# Side-chain edits in a minibinder against a MarR family regulator

The site on this target, a MarR family winged helix-turn-helix transcriptional regulator from Hyphomicrobiales, posed a mixed chemical problem. Its strands and loops placed nonpolar leucine and proline side chains among charged and polar groups, which are costly to bury without a partner. The binder was an 80-residue minibinder. All structures and binding outcomes were in silico predictions, not measurements.

Target sequence: MSERSLNDYLAYVVAQTHRKLHGDLERELQAEGVSVEQWRMLEVLSGRNGLSMGEIADLVLMNHPALTKMTDRMVARGLVHRLPDPQDQRRVLVTITKLGFELFERVRERVEEQNSALEERLGHKGSADLRKLLGSVINLGEAGR

Starting binder sequence: MSIKSLSKEERLKRFIEDVVEIIYDFLKVAGGKPSEESIKELKEHAKEIGAEYFGISPEEAEKAFKEAYKRALELLKEKQ

Co-folded model of the target and the binder:
């Protein structure tokens, strides 16, 4: 019987893929002084009236303690604000500032170029197939899916 | 660069600009006339921001809040 190595496990290959793509994007964003997670936060806040910390954590794929620290740094940079939720005073919303939106816009083109370069290397069919397969894995275990 | 390294005049100017944005976003989320309790809490939030990040006294922050609220209302009307 052939022994499986780590590279034979799909979860490990996905982890390696994440490390590669995330690392490449981090290096590209370094010149802008923005991490990948910070850019994701600016992106999800762009054009919105504000999101709770829980909503942001789900969207940017971060745990709450890490998100709190990152949000504190972004507030200190003037990229986002915290404000009380006018409809539930026990909740705090996070909003993007004018400066944050300008940074988002400046970085957006670079992120899109990096994504396009990856799609070109895979080919249009390869990229579409990969998205579909990854989507299927992400949705495993949902009723009626 | 730290905002607290700026002159008092520059800190106050930047504080007012940030508070205008905060109030504008607050009013957009409210979607209608916010409660007096919500406005009071927003004012206290602005005072906290002023003290923590800008070195602005509570009295200065309250004065700035009144002006910023008026400006945020004007912005909301212009963008509707």
């Amino acid at each position: 019987m052939s022994e499986r190595s780590l590279n034979d496990y799909l979860a490990y290959v996905v982890a390696q893929t994440h490390r590669k793509l995330h690392g490449d994007l981090e290096r590209e964003l370094q010149a802008e002084g923005v991490s990948v997670e910070q850019w994701r936060m600016l992106e999800v806040l762009s054009g919105r009236n504000g999101l709770s910390m829980g909503e942001i954590a789900d969207l940017v794929l971060m745990n709450h303690p890490a998100l709190t620290k990152m949000t504190d740094r972004m507030v200190a940079r003037g990229l986002v604000h915290r404000l009380p939720d006018p409809q539930d005073q026990r909740r705090v919303l996070v909003t993007i500032t004018k400066l944050g939106f300008e940074l988002f816009e400046r970085v957006r083109e670079r992120v899109e170029e990096q994504n396009s370069a990856l799609e070109e290397r895979l080919g249009h069919k390869g990229s579409a197939d990969l998205r579909k397969l990854l989507g299927s894995v992400i949705n495993l275990g949902e009723a009626g899916r | 660069m730290s905002i607290k390294s700026l002159s008092k005049e520059e800190r106050l100017k930047r504080f007012i600009e940030d508070v205008v944005e905060i109030i504008y976003d607050f009013l957009k989320v409210a979607g209608g006339k916010p409660s007096e309790e919500s406005i009071k809490e927003l004012k206290e939030h602005a005072k906290e921001i002023g003290a923590e990040y800008f070195g602005i006294s509570p009295e200065e922050a309250e004065k700035a809040f009144k002006e910023a609220y008026k400006r945020a209302l004007e912005l909301l009307k212009e963008k509707q």

(1) The first candidate was Phe26Ile + Lys28Asn + Glu41Thr. Binder Phe26 had rested on target Leu83 and Pro86, while Lys28 grazed target Asn49 and Glu41 grazed target Pro84 and Gln89. The combination was predicted to reduce affinity relative to the starting design. No reliable bound structure emerged, and no single edit could be blamed.

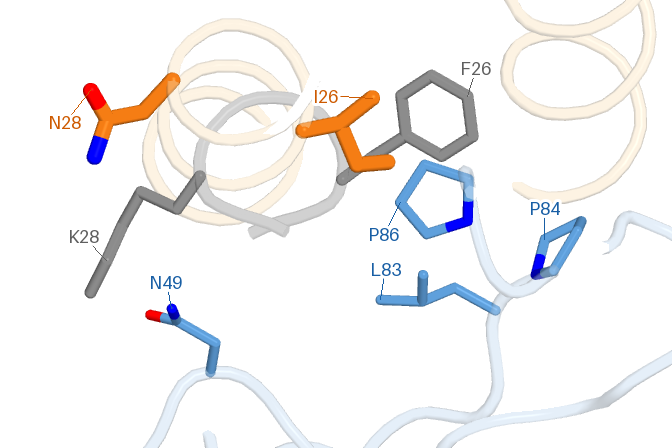
Phe26Ile and Lys28Asn near target Asn49, Leu83, Pro84 and Pro86, with old side chains gray, new ones orange and target residues blue. Each close-up shows one of several predicted models, with close polar atoms joined by dashes; the description keeps to bonds found in a majority of the models.

(2) Ile22Leu + Asp25Ala + Phe26Gly altered the binder's first helix, where these residues had respectively touched target His81, hydrogen-bonded to Thr95 and covered Leu83 and Pro86. The predicted effect on binding was detrimental. The binder's placement became uncertain; lost side-chain contacts and glycine's poor helix propensity were both plausible causes.

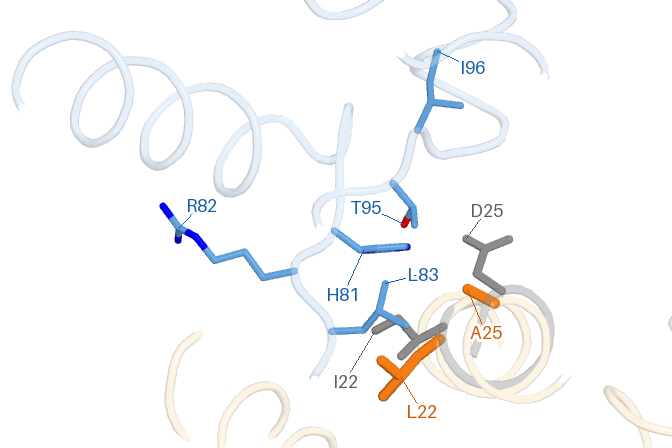
Asp25Ala and Ile22Leu, laid onto the earlier design's pose, near target His81, Leu83 and Thr95.

(3) Leu42Ile changed a second-helix residue that lay against target Pro84. Modelled affinity fell. No dependable complex was obtained, but moving the branch closer to the backbone may have disturbed the helix or its fit.

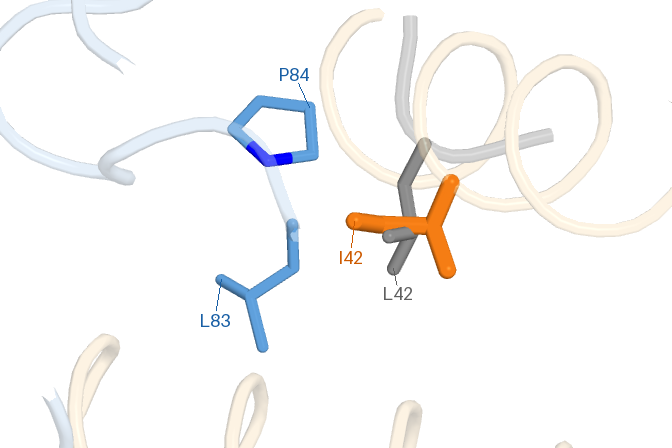
Leu42Ile beside target Leu83 and Pro84.

(4) Asp25Glu lengthened the acid that hydrogen-bonded to target Thr95. Against the starting design, its predicted binding was judged worse. The new contacts were unresolved; since charge was conserved, side-chain reach probably mattered.

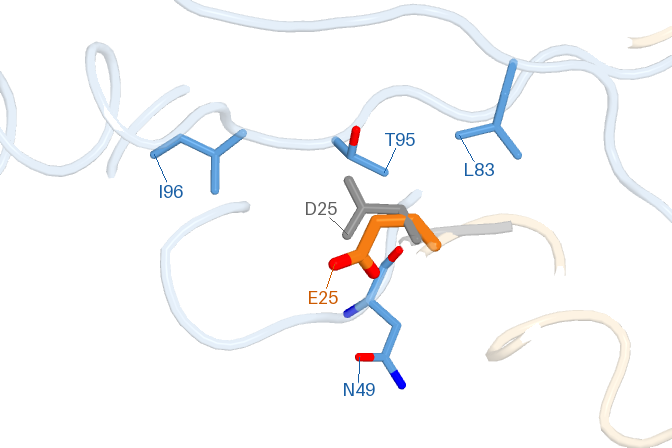
Asp25Glu near target Asn49, Leu83, Thr95 and Ile96.

(5) Lys28Tyr put an aromatic ring where lysine had only brushed target Asn49. The computed outcome was negative for binding. The bound arrangement was too uncertain to explain why.

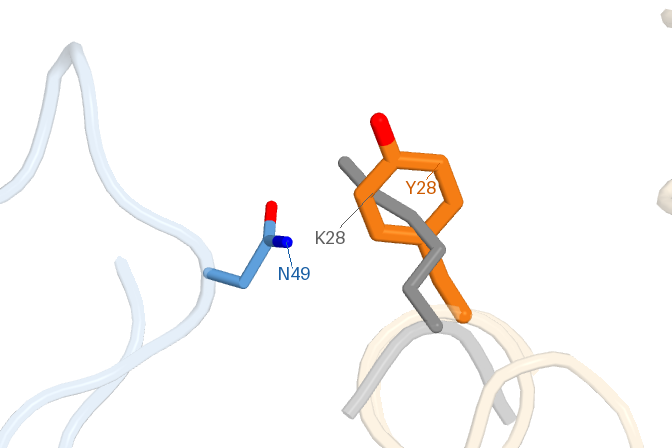
Lys28Tyr beside target Asn49.

(6) Phe26Tyr added a hydroxyl to the ring lying on target Leu83 and Pro86. Predicted target engagement was reduced. No trustworthy pose resulted, though a polar group may have been costly to bury on this nonpolar patch.

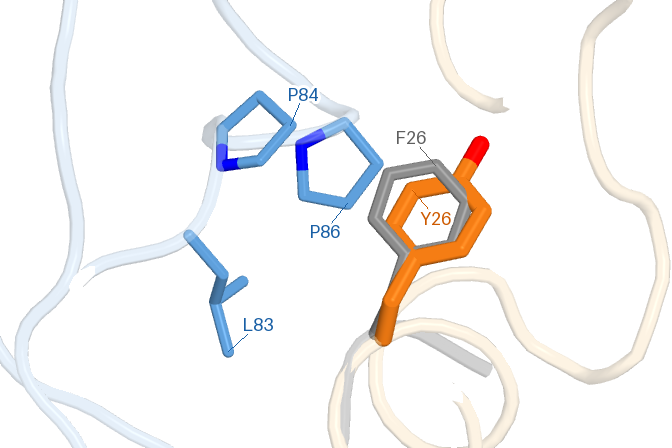
Phe26Tyr with target Leu83, Pro84 and Pro86.

(7) Glu41Phe replaced an acid that skimmed target Pro84 and Gln89. It was predicted to lower affinity, and the contacts were too doubtful to supply a reason. The starting sequence remained the best design so far.

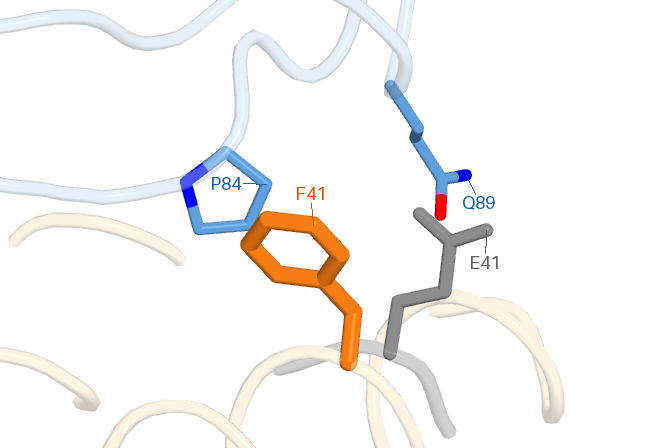
Glu41Phe near target Pro84 and Gln89.

(8) His45Met replaced a second-helix histidine that touched target Arg82 and Pro84 and hydrogen-bonded to the Arg82 backbone. The modelled effect on binding was favorable, and the edit was kept. Methionine gave up that bond but lay across target Arg82, Leu83 and Pro84, suggesting that a flexible nonpolar chain suited this strand. Elsewhere, binder Phe26, Lys33 and Pro34 gained contacts with target Pro84, Gln87 and Pro86, respectively, while binder Asp18 lost its packing against target His81.

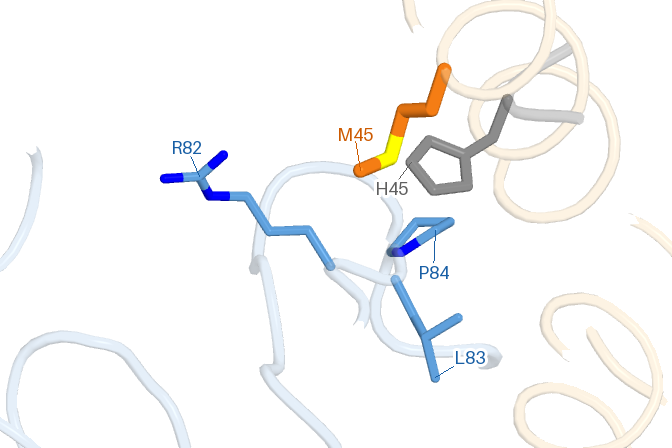
His45Met beside target Arg82, Leu83 and Pro84.

(9) Ile22Met changed a first-helix residue resting on target His81. Predicted affinity improved over the best design so far, and the edit was carried forward. Methionine retained that contact, while binder Ser38 lost hydrogen bonds to the target backbone and binder Met45 lost contact with target Arg82. The contacts did not explain the gain, although an unbranched chain may have fitted more easily.

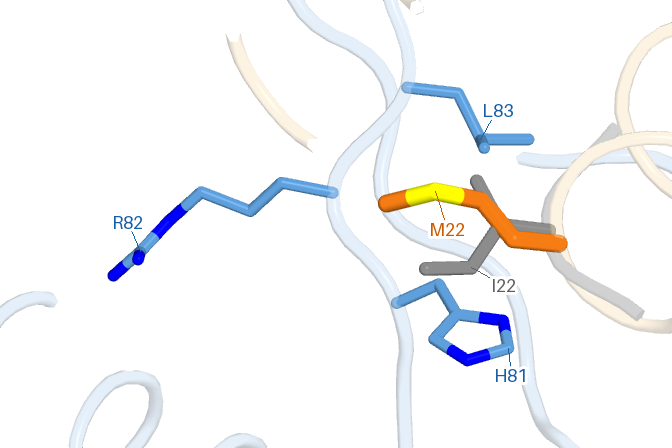
Ile22Met with target His81, Arg82 and Leu83.

(10) Val29Leu enlarged a first-helix residue then touching target Asn49 and Pro86. Its computed binding was judged better, making this candidate the best design so far. Leucine held both contacts and also reached target Leu93, probably filling the space more fully. Binder Ser38 regained its hydrogen bonds to the backbone of target Asp85 and Gln89.

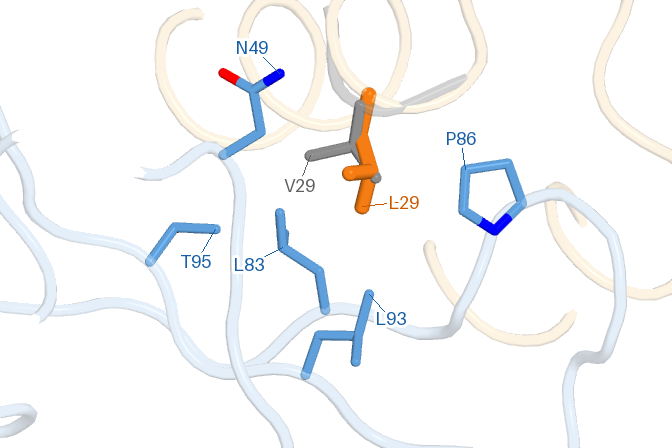
Val29Leu among target Asn49, Pro86 and Leu93.

(11) Asp18Ser shortened a first-helix residue that by then hydrogen-bonded to target His81. The computed outcome was about flat for binding, and the edit was not kept. Serine scarcely reached the histidine, which suggested that the bond contributed little.

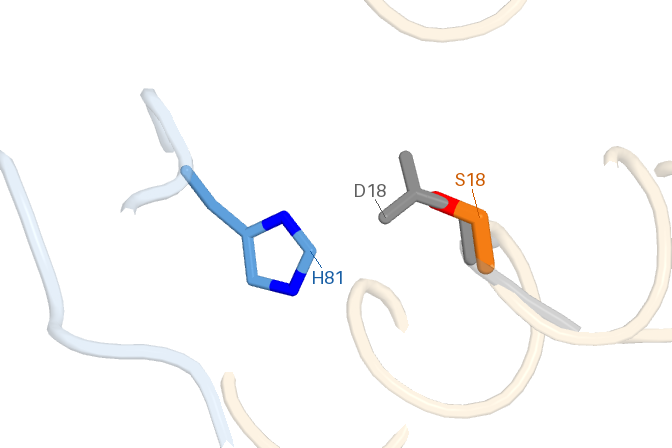
Asp18Ser beside target His81.

(12) Met22Val shortened the side chain then covering target His81 and Leu83. Predicted engagement was weaker than for the best design so far. Valine touched the same residues, so the difference was probably one of fit or helix stability: like the original isoleucine, it branches next to the backbone.

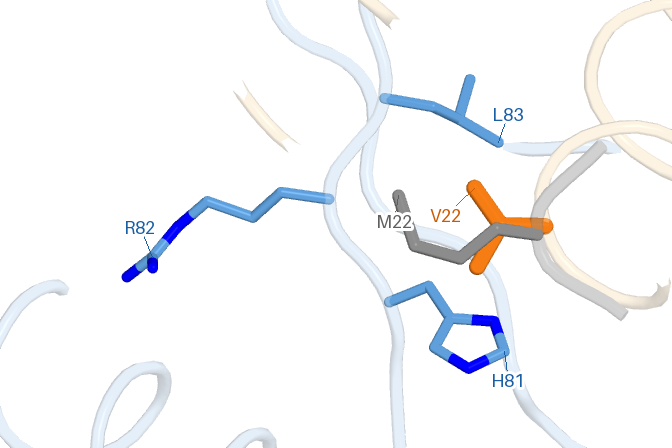
Met22Val near target His81, Arg82 and Leu83.

(13) Asp25Thr + Ser35His + Glu41Arg spanned both binder helices and their connecting loop. Binder Asp25 had by then only grazed the target around Leu83 and Thr95, Ser35 had hydrogen-bonded to the backbone of target Pro86, and Glu41 had rested on target Pro84 and Gln89. The combination was predicted to enhance affinity, and all three edits were kept. Threonine settled against target Leu83 and Thr95, and arginine against target Pro84. Histidine preserved the backbone-to-backbone bond with target Pro86 and hydrogen-bonded to both the backbone and side chain of target Gln87. Binder Glu21 also gained a hydrogen bond to target His81. Closer packing and the new bonds may each have helped, but no edit was tested alone.

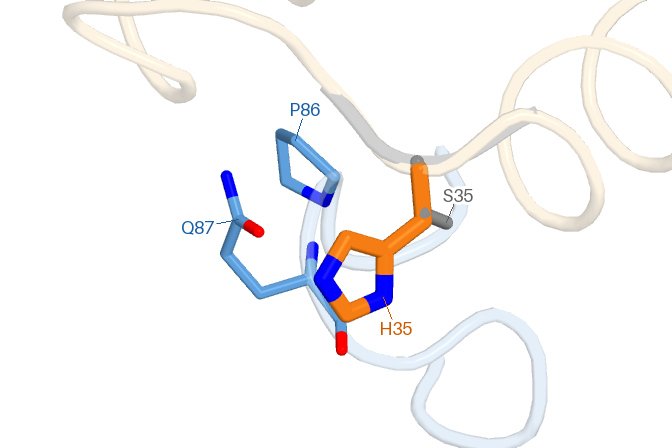
Ser35His beside target Pro86 and Gln87.

(14) The next candidate was Ser2Asp + Phe26Trp + Ser38Met. Binder Ser2 had made no lasting target contact, Phe26 had covered target Pro84 and Pro86, and Ser38 had hydrogen-bonded to the backbone of target Asp85, Pro86 and Gln89. The predicted effect on binding was strongly detrimental. Tryptophan added contact with target Leu83 and a hydrogen bond to the Pro84 backbone, whereas methionine lost the serine's bonds. That loss was a plausible cause, though the edits were confounded.

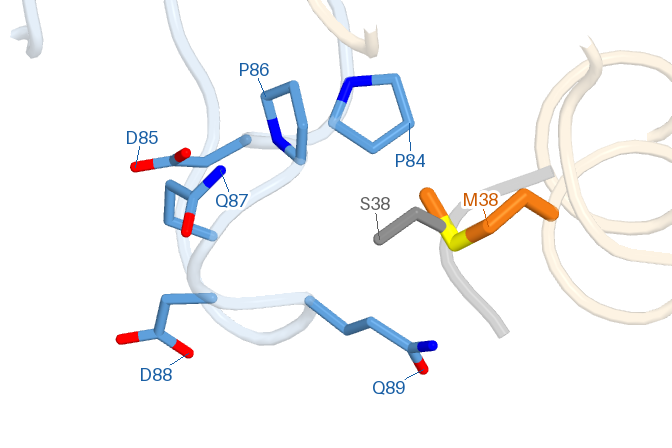
Ser38Met with target residues Pro84 through Gln89.

(15) Ser38Met alone replaced the second-helix serine that bonded to this target loop. Modelled affinity dropped sharply. Methionine touched target Pro84, Pro86 and Gln89 without hydrogen bonding, and binder Glu21 and Pro34 lost their contacts with target His81 and Pro86, respectively. This edit thus sufficed for a large loss, probably because a bulky chain could not substitute for a small hydroxyl tucked against the backbone.

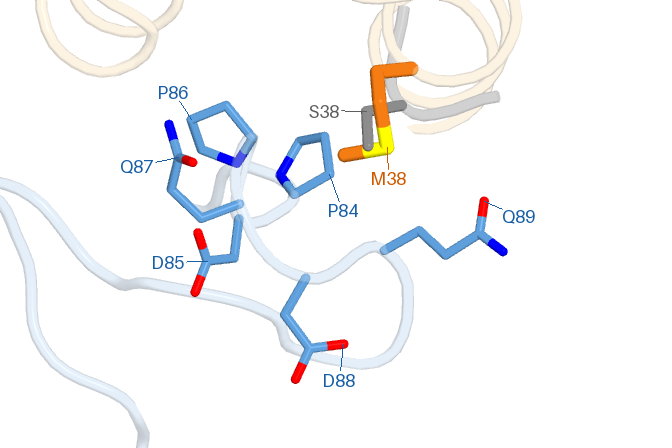
Ser38Met near target Pro84, Asp85, Pro86 and Gln89.

(16) Glu52Arg reversed the charge of a second-helix residue with no persistent target contact. Its predicted binding was judged roughly equivalent to that of the best design so far, and it was not adopted. Arginine formed a salt bridge with target Asp72, perhaps too exposed to water to add much.

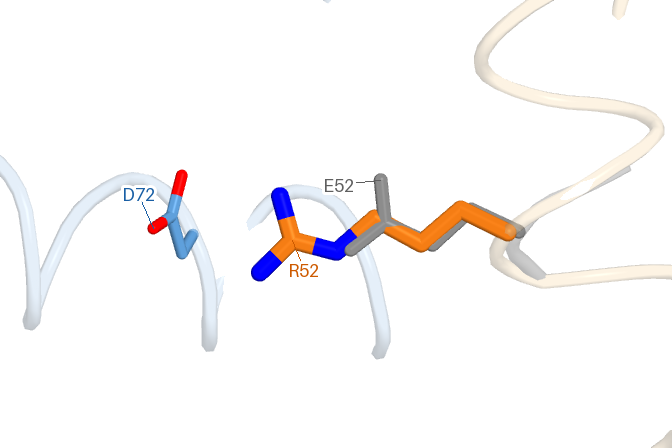
Glu52Arg beside target Asp72.

(17) Met45Lys introduced a charge where methionine spanned target Arg82, Leu83 and Pro84. The computed outcome was strongly negative for binding. Lysine only grazed target Arg82, and binder Glu21 and His35 lost hydrogen bonds to the side chains of target His81 and Gln87. Its charge was probably hard to bury, especially beside an arginine.

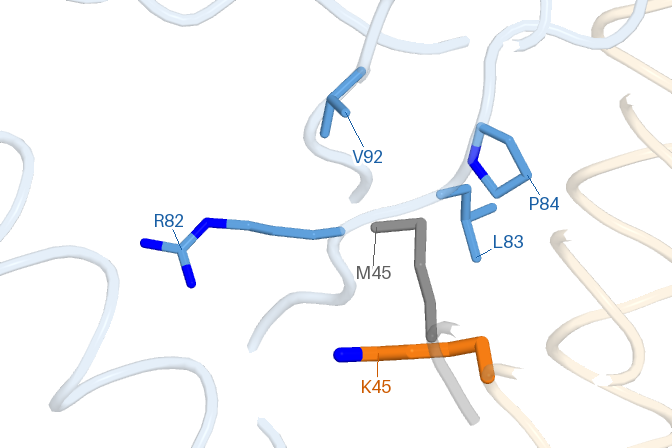
Met45Lys with target Arg82, Leu83, Pro84 and Val92.

(18) Met45Leu placed a branched nonpolar residue where methionine covered the same target strand. Predicted engagement was reduced relative to the best design so far. Leucine kept contact with target Leu83 and Pro84 but not Arg82, suggesting that reach and shape mattered as well as hydrophobicity.

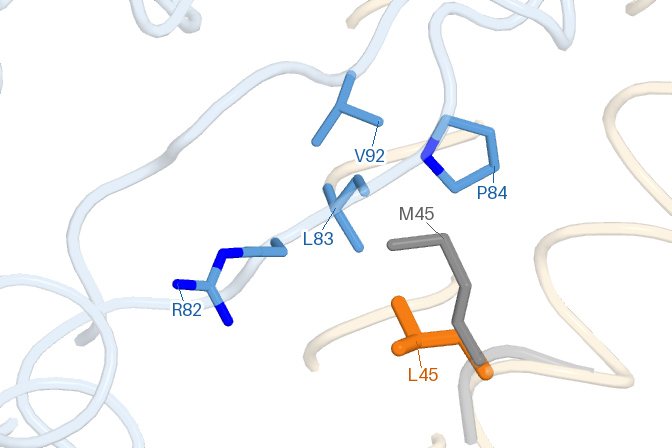
Met45Leu with target Arg82, Leu83, Pro84 and Val92.

The best design overall was candidate 13, which carried Ile22Met + Asp25Thr + Val29Leu + Ser35His + Glu41Arg + His45Met. It was predicted to bind far better than the starting design, and its interface was modelled with confidence.

Final binder sequence: MSIKSLSKEERLKRFIEDVVEMIYTFLKLAGGKPHEESIKRLKEMAKEIGAEYFGISPEEAEKAFKEAYKRALELLKEKQ

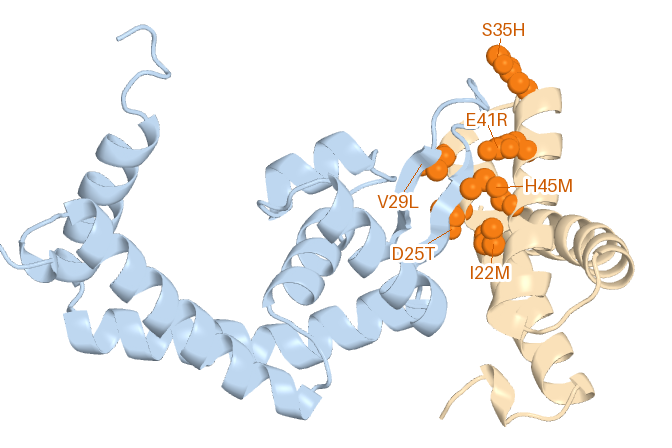
The final complex, with the target pale blue, the binder pale orange and side chains that differ from the start as orange spheres.

The predictions favored nonpolar coverage of the target from His81 to Pro86. On the binder, this meant flexible, unbranched methionines at positions 22 and 45 and leucine at 29, with Phe26 and Leu42 retained against the target's prolines. Along the target loop from Asp85 to Gln89, they favored hydrogen bonding, above all from the binder's small Ser38. Binder Thr25, His35 and Arg41 were supported only as a group.

The predictions most strongly disfavored lysine at binder position 45 and bulky methionine at 38. They also went against leucine at 45, valine at 22 and, in the starting background, isoleucine at 42, glutamate at 25, tyrosine at 26 or 28 and phenylalanine at 41. Losing a hydrogen bond at 18 or adding a salt bridge at 52 made little predicted difference.